Changing a minibinder against 5-formyltetrahydrofolate cyclo-ligase

The target is 5-formyltetrahydrofolate cyclo-ligase from Pseudomonadota.

Target sequence: MKPDNKKELLRKEMKKKRSSLDNAARNEKSRKIIETLCRTKEFEQSNTVFCYVSYMDEVETNLVINHILRNNLKLYVPKIINNEEMIAIRLSNLSDLEPDKIGILTPKTGEILLEPIDVVITPGLGFTRKCERLGYGRGYYDRWFSKNSVKTKIGVAFEIQITDNLPVEKTDVPMDMLITEKNTINMQ

Starting minibinder: ELLTFEEFEALVKRYAKKIGVSDEKEIEKVAKKFYKEYTKSGNNDDLLSILQKIVQYLAKYKEKQQQ

Predicted starting complex, target first:
Amino acid sequence: MKPDNKKELLRKEMKKKRSSLDNAARNEKSRKIIETLCRTKEFEQSNTVFCYVSYMDEVETNLVINHILRNNLKLYVPKIINNEEMIAIRLSNLSDLEPDKIGILTPKTGEILLEPIDVVITPGLGFTRKCERLGYGRGYYDRWFSKNSVKTKIGVAFEIQITDNLPVEKTDVPMDMLITEKNTINMQ
Amino acid sequence: ELLTFEEFEALVKRYAKKIGVSDEKEIEKVAKKFYKEYTKSGNNDDLLSILQKIVQYLAKYKEKQQQ
Repeated sequence: MKPDNKKELLRKEMKKKRSSLDNAARNEKSRKIIETLCRTKEFEQSNTVFCYVSYMDEVETNLVINHILRNNLKLYVPKIINNEEMIAIRLSNLSDLEPDKIGILTPKTGEILLEPIDVVITPGLGFTRKCERLGYGRGYYDRWFSKNSVKTKIGVAFEIQITDNLPVEKTDVPMDMLITEKNTINMQ
Repeated sequence: ELLTFEEFEALVKRYAKKIGVSDEKEIEKVAKKFYKEYTKSGNNDDLLSILQKIVQYLAKYKEKQQQ
């Protein structure tokens, strides 16, 4: 079996593209993405949301997290518990967040997910117009999706992260829809 | 509801410990600086942004101390 060189080369390319956005551009584009997300029927009808707490060059999730908490929706956030496993933990108060070893904010403690999730807001390094996702290389979201019931998987990305050429493996989980600052793409 | 300064400073101290910053004077400066910014808006909507700024500031401070 050949090494997965094509994915790693693409990850390096996508990291460079994403880091090319300065803070102002990232903030503005993230705002547009989140505003669009919050207007979707899938999000408007949701009661439970699993959403990452954005880090560094990612689409910023501050606005949607604040929206979820302000509107008394149930918010779960990821917590990495070992090299292979991510869990969803309830976040009710922002004061419960603390940095992990990398600097990502995660809850110190909280209820582990015991219910189906209506919407997962999903990060990635790259996406195709077929809603295929290139992750960071550790498979946390793909494995998590294989173990958990989710109504709608929504990928969020900057338009520059859209690519036409993504090697897809059997264990890769596509999104149900993809939102950029310019487009909304539904998987048929 | 806004955090009190005491609650906010406790968060900053916890963050400093997790990141590996032990300079008590710098921790106090960080708490005062970011509490002022946090309370400027008069609501809790800025808390997440402020916490992220604290992490970035403390990480950069630690990196500079290790040069």

All structures here are predicted, and each outcome rests on a computed score for the interface, with no experiment to confirm it.

The first trial makes two changes in the binder's third helix, L47V and L48N. In the starting design, which is our template, Leu47 rests against the target's Leu94, and Leu48 lies against its Asn62, Ile65 and Leu94. The variant scores far below the template and cannot be placed on the target with any confidence. Valine is shorter than leucine and asparagine is polar, so the pair probably strips away nonpolar cover that Ile65 and Leu94 need. We cannot tell how much each change contributes.

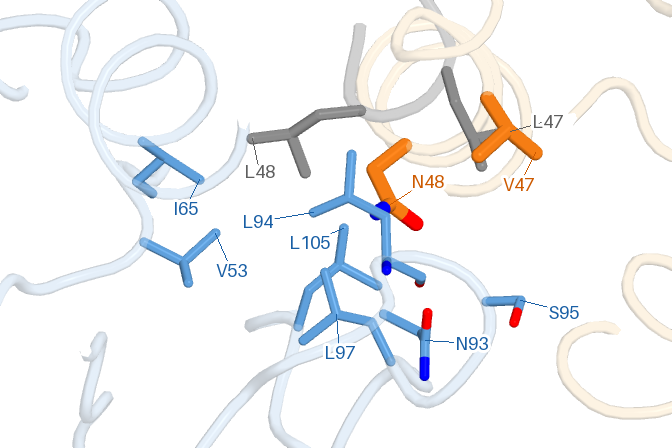
L47V and L48N laid onto the template's pose near the target's Ile65 and Leu94, with old side chains in gray, new ones in orange and target residues in blue. Dashes in these pictures mark polar contacts in a single prediction; the text counts only contacts that most of the models share.

The next trial combines Y15S in the first helix with V55Y in the third. The binder's Tyr15 lies along the target's Leu97, Glu98, Pro99 and Leu105 and hydrogen bonds to the Leu97 backbone, while Val55 touches the target's Pro99 and Gly103. The score is about level, and the template stays. Ser15 reaches only Pro99, and Tyr55 keeps the valine's partners. Elsewhere, the binder's Arg14 and Leu51 now meet the target's Lys108 and Leu97, respectively. These contacts and the larger residue at 55 may make up for the ring lost at 15.

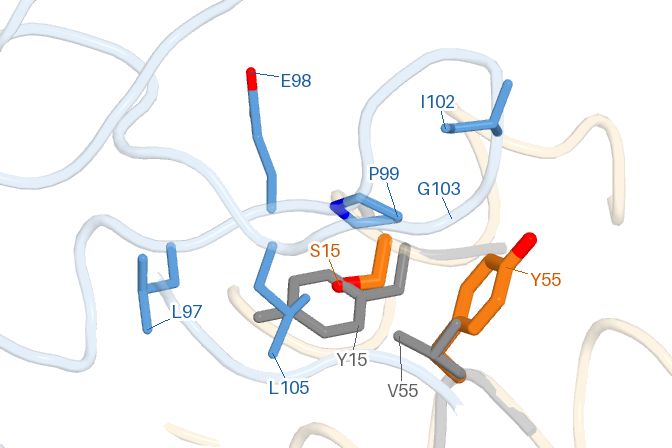
Y15S and V55Y beside the target's Leu97, Glu98, Pro99, Gly103 and Leu105.

S49P changes a serine early in the binder's third helix that only grazes the target's Asn62. This variant is expected to be a stronger binder, and it becomes the template. Pro49 sits firmly against Asn62, although hydrogen bonds are lost from the binder's Arg14 to the target's Leu97 backbone and from the binder's Gln52 to Asn62. Proline disrupts the middle of a helix but is often comfortable in the first turn, and here its compact ring seems to offer a fit worth more than those bonds.

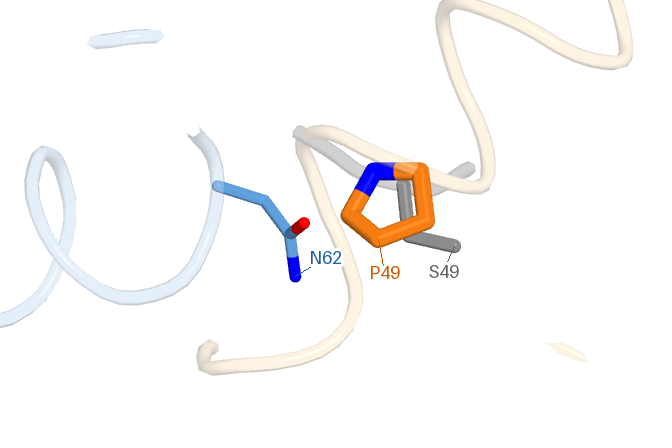
S49P next to the target's Asn62.

E9S and Y15F come next, both in the first helix. Glu9 has no lasting contact with the target, while Tyr15 still covers the target's Leu97, Glu98, Pro99 and Leu105 and bonds to the Leu97 backbone. The pair is superior by the score, so both changes join Pro49 in the template. Ser9 stays out of the interface. Phe15 keeps the tyrosine's neighbours but has no hydroxyl to donate a hydrogen bond, and the binder's Arg14 regains its bond to the Leu97 backbone. A plain ring may suit this largely nonpolar patch while leaving the backbone to the arginine, though an indirect effect of Ser9 cannot be excluded.

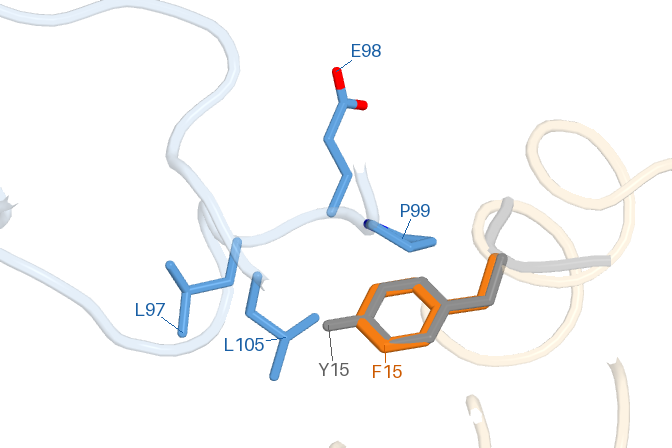
Y15F against the target's Leu97, Glu98, Pro99 and Leu105.

Farther along the binder's third helix, A59K replaces an alanine that makes no regular contact with the target. The change is expected to reduce affinity sharply, and the prediction no longer settles on a reliable complex. The alanine's contacts do not explain this. In the template, however, the position lies near the target's stretch from Asp100 to Ile104, where a long, charged side chain may not have room.

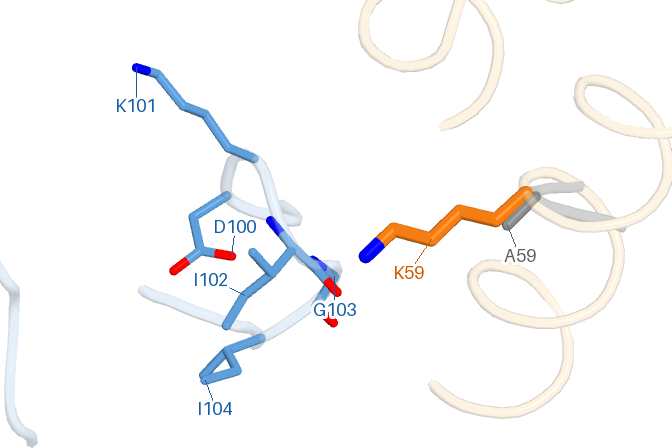
A59K laid onto the template's pose near the target's Asp100, Lys101, Ile102, Gly103 and Ile104.

The following trial pairs A59K with E63A, one helical turn away. Neither Ala59 nor Glu63 is in steady touch with the target. This variant is also far inferior by the score, again without a trustworthy placement. Removing the nearby glutamate does not rescue the design, and since lysine alone has a similar effect, position 59 is the likely cause.

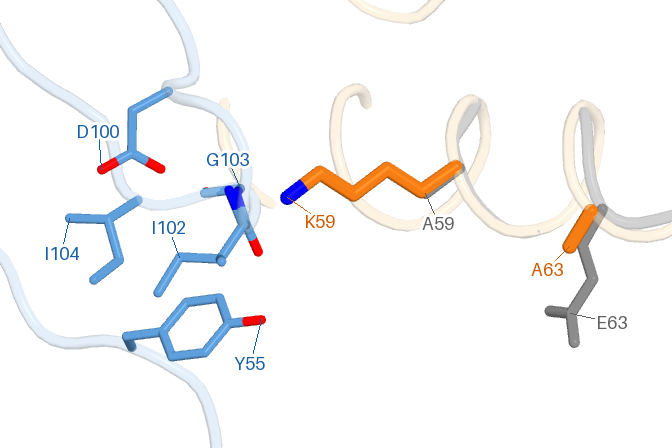
A59K and E63A laid onto the template's pose near the target's Tyr55, Asp100, Ile102, Gly103 and Ile104.

E24Q removes a negative charge from the binder's second helix, at a position that does not engage the target. Predicted affinity is essentially unchanged, and the template keeps its glutamate. Gln24 also stays clear of the target, which probably explains the indifference. The binder's Leu48 picks up a contact with the target's Val53, with no evident benefit.

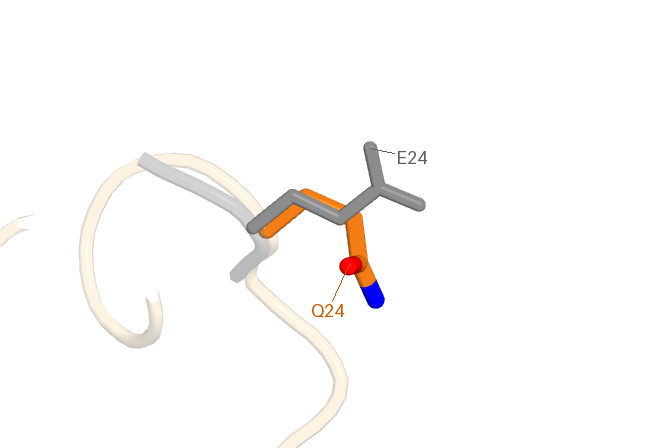
E24Q, with no target residue near enough to be drawn.

K60E reverses the charge of a lysine in the binder's third helix that also lies outside the interface. The variant scores on a par with the template and is not carried forward. Glu60 finds no partner on the target, and the contact between the binder's Leu48 and the target's Val53 appears again. Adjacent residues in a helix point about a hundred degrees apart, which may be why position 60 accepts a charge swap while position 59 is so sensitive to lysine.

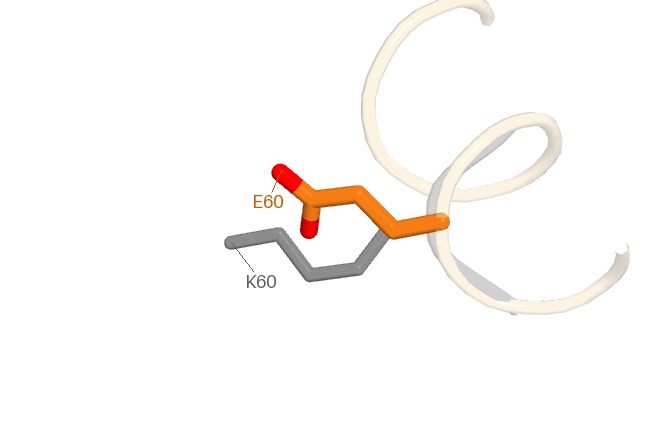
K60E, with no target residue within drawing range.

Back in the first helix, R14W and F15R are tried together. The binder's Arg14 hydrogen bonds to the backbone of the target's Ser95 and Leu97 and forms a salt bridge with its Glu98, while Phe15 covers Leu97, Glu98, Pro99 and Leu105. The result is expected to be a much weaker binder, and no dependable binding position emerges. The helix still offers an arginine and an aromatic ring, but in the opposite order. That probably puts a charge on the nonpolar patch while taking one away from the backbone oxygens and carboxylate that welcomed it.

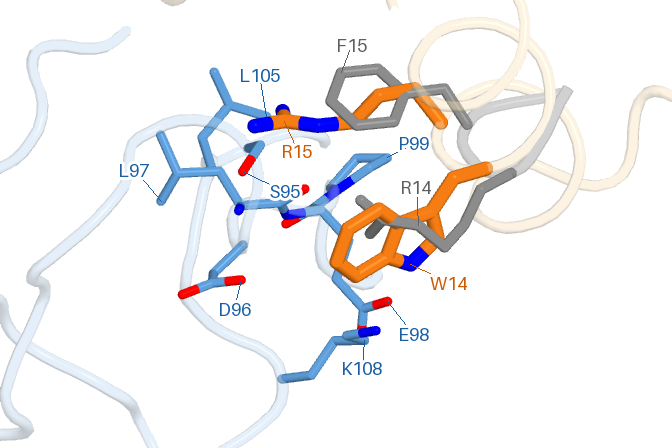
R14W and F15R laid onto the template's pose near the target's Ser95, Leu97, Glu98, Pro99 and Leu105.

P49K replaces the binder's proline that leans on the target's Asn62. It scores below the template, so the proline stays. Lys49 only brushes the target's Glu60 and Asn62, and it forms no salt bridge despite the nearby acid. Serine and lysine both make slight contact here and both trail proline, which suggests that a compact, rigid side chain serves better than a polar one of either length.

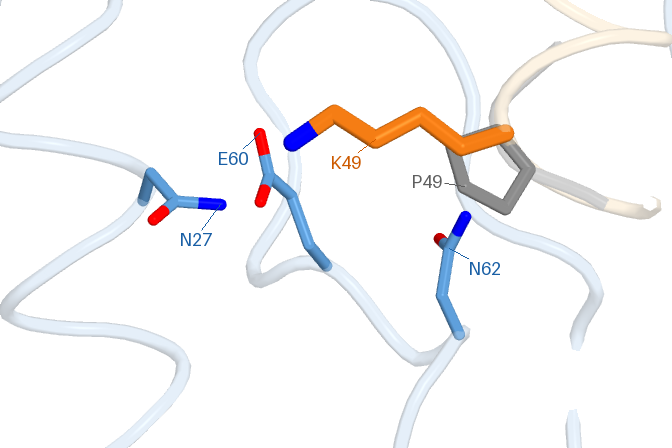
P49K near the target's Asn27, Glu60 and Asn62.

E6D shortens an acidic side chain near the start of the binder's first helix, where Glu6 has no consistent partner on the target. The score hardly moves, and the change is left behind. Asp6 keeps the charge and likewise sits outside the interface, so there is presumably little to gain or lose.

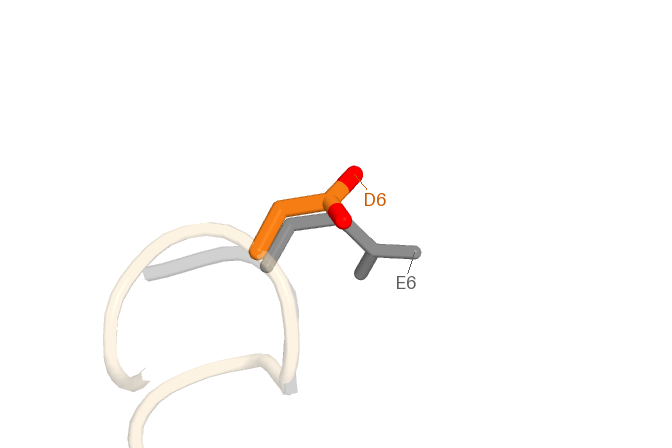
E6D, with no target residue close enough to show.

The next trial combines F15Y with L47F. The binder's Phe15 lies over the target's Leu97, Glu98, Pro99 and Leu105, and Leu47 touches the target's Leu94. Together the changes are expected to reduce affinity, and neither is kept. Phe47 reaches Ser95 as well as Leu94, and the binder's Leu48 adds the target's Val53. Tyr15 keeps the ring contacts and bonds to the Leu97 backbone again, while the binder's Arg14 loses its own bond there. This mirrors the earlier Y15F trial and hints that the hydroxyl competes with the arginine, although the starting design holds both bonds at once. The bulkier Phe47 could also be responsible.

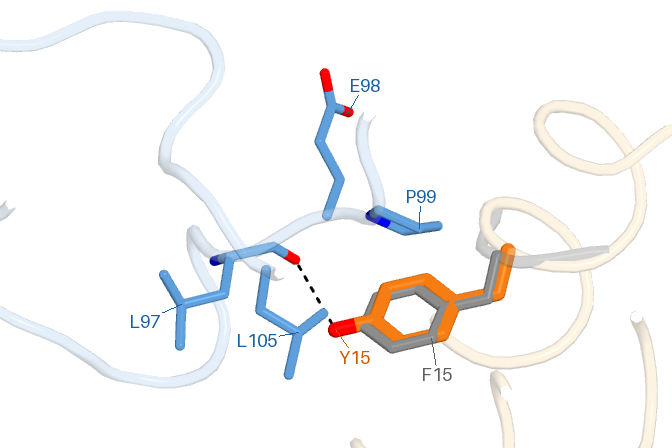
F15Y beside the target's Leu97, Glu98, Pro99 and Leu105.

K62Y puts an aromatic ring late in the binder's third helix, in place of a lysine that forms no stable contact with the target. The variant is comparable by the score, and the template stands. Tyr62 does not engage the target either, so the ring apparently has no surface to work with.

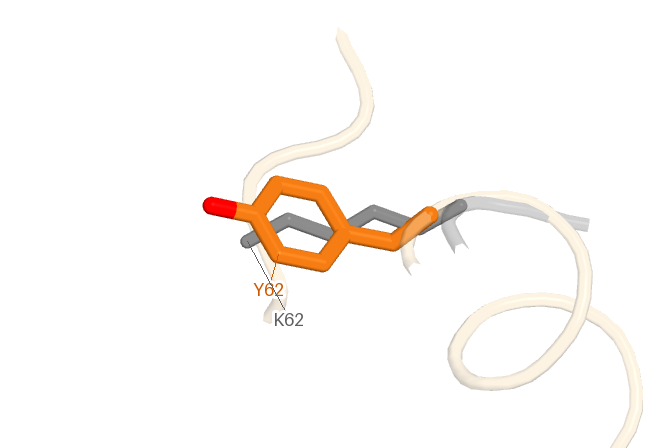
K62Y, with no target residue near enough to appear.

F15L and I19L change two nonpolar residues a turn apart in the binder's first helix. Phe15 spans the target's Leu97, Glu98, Pro99 and Leu105, and Ile19 rests on Pro99. The variant is inferior by the score and is set aside. Leu19 still meets Pro99, but Leu15 retains only Glu98. Lost coverage at 15 is a plausible cause, though I19L is not tested alone. The earlier Ser15 variant loses coverage too and holds level, but it also has Tyr55 and new contacts that may compensate.

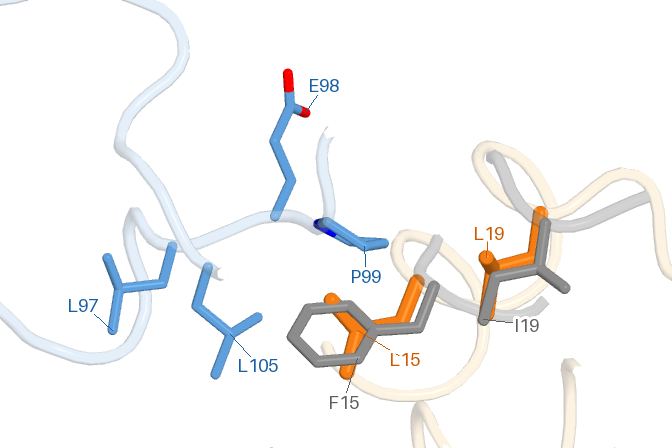
F15L and I19L beside the target's Leu97, Glu98, Pro99 and Leu105.

Another trial pairs R14W with Q52N in the third helix. The binder's Arg14 bonds to the backbone of the target's Ser95 and Leu97 and pairs with the charge of Glu98, while Gln52 bonds to the backbone of the target's Ser54. This is expected to be a weaker binder than the template. Asn52 preserves the Ser54 bond, and the binder's Leu48 gains the target's Val53. Trp14 hydrogen bonds to the target's Glu98 and touches its Lys108, but the backbone bonds and the salt bridge are gone. Those losses probably matter, although the shorter Asn52 may contribute. The drop is smaller than with R14W and F15R, which suggests that Arg15 adds to the damage in that trial.

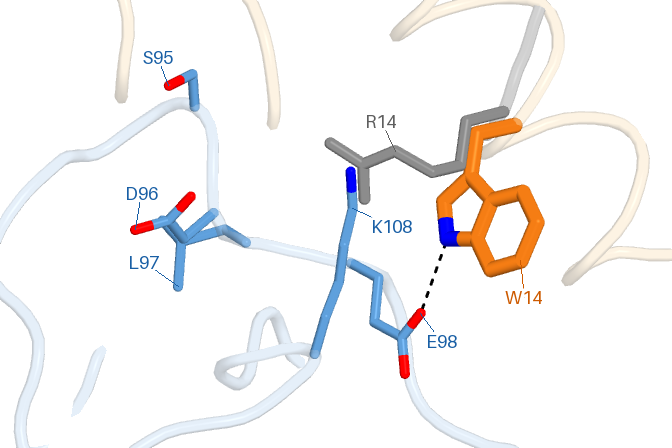
R14W near the target's Ser95, Asp96, Leu97, Glu98 and Lys108.

The best design overall is the template carrying E9S, Y15F and S49P. It scores far above the starting design, and its interface is predicted with confidence.

Final minibinder: ELLTFEEFSALVKRFAKKIGVSDEKEIEKVAKKFYKEYTKSGNNDDLLPILQKIVQYLAKYKEKQQQ

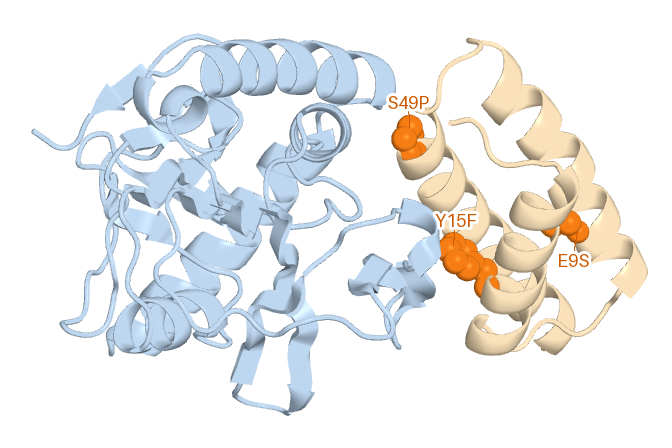
The whole final complex, with the target in pale blue, the binder in pale orange and the side chains that differ from the start as orange spheres.

Against this target, the predictions favor a binder whose first helix follows the stretch from Ser95 to Pro99. Arginine at binder position 14 suits the Ser95 and Leu97 backbone and joins Lys18 in pairing with the target's Glu98. Phenylalanine at 15 covers the patch formed by Leu97, Glu98, Pro99 and Leu105, though serine is tolerated there alongside Tyr55. The binder's nonpolar Leu11 meets Ser95, while its Ile19 and Val55 gather around Pro99.

In the third helix, the predictions favor leucines at 47 and 48 for the target's Leu94 and Ile65, and proline at 49 against its Asn62. An amide side chain at 52 reaches the target's Ser54 backbone. The binder's Asp45, never varied here, forms a salt bridge with the target's Arg70 and a backbone hydrogen bond to its Asn66.

The changes to avoid, by these predictions, are lysine at 49 or 59, valine and asparagine together at 47 and 48, and the pairs that put tryptophan at 14. Tyr15 with Phe47 and Leu15 with Leu19 are also disfavored. The substitutions tried at binder positions 6, 24, 60 and 62, all outside the interface, make little computed difference.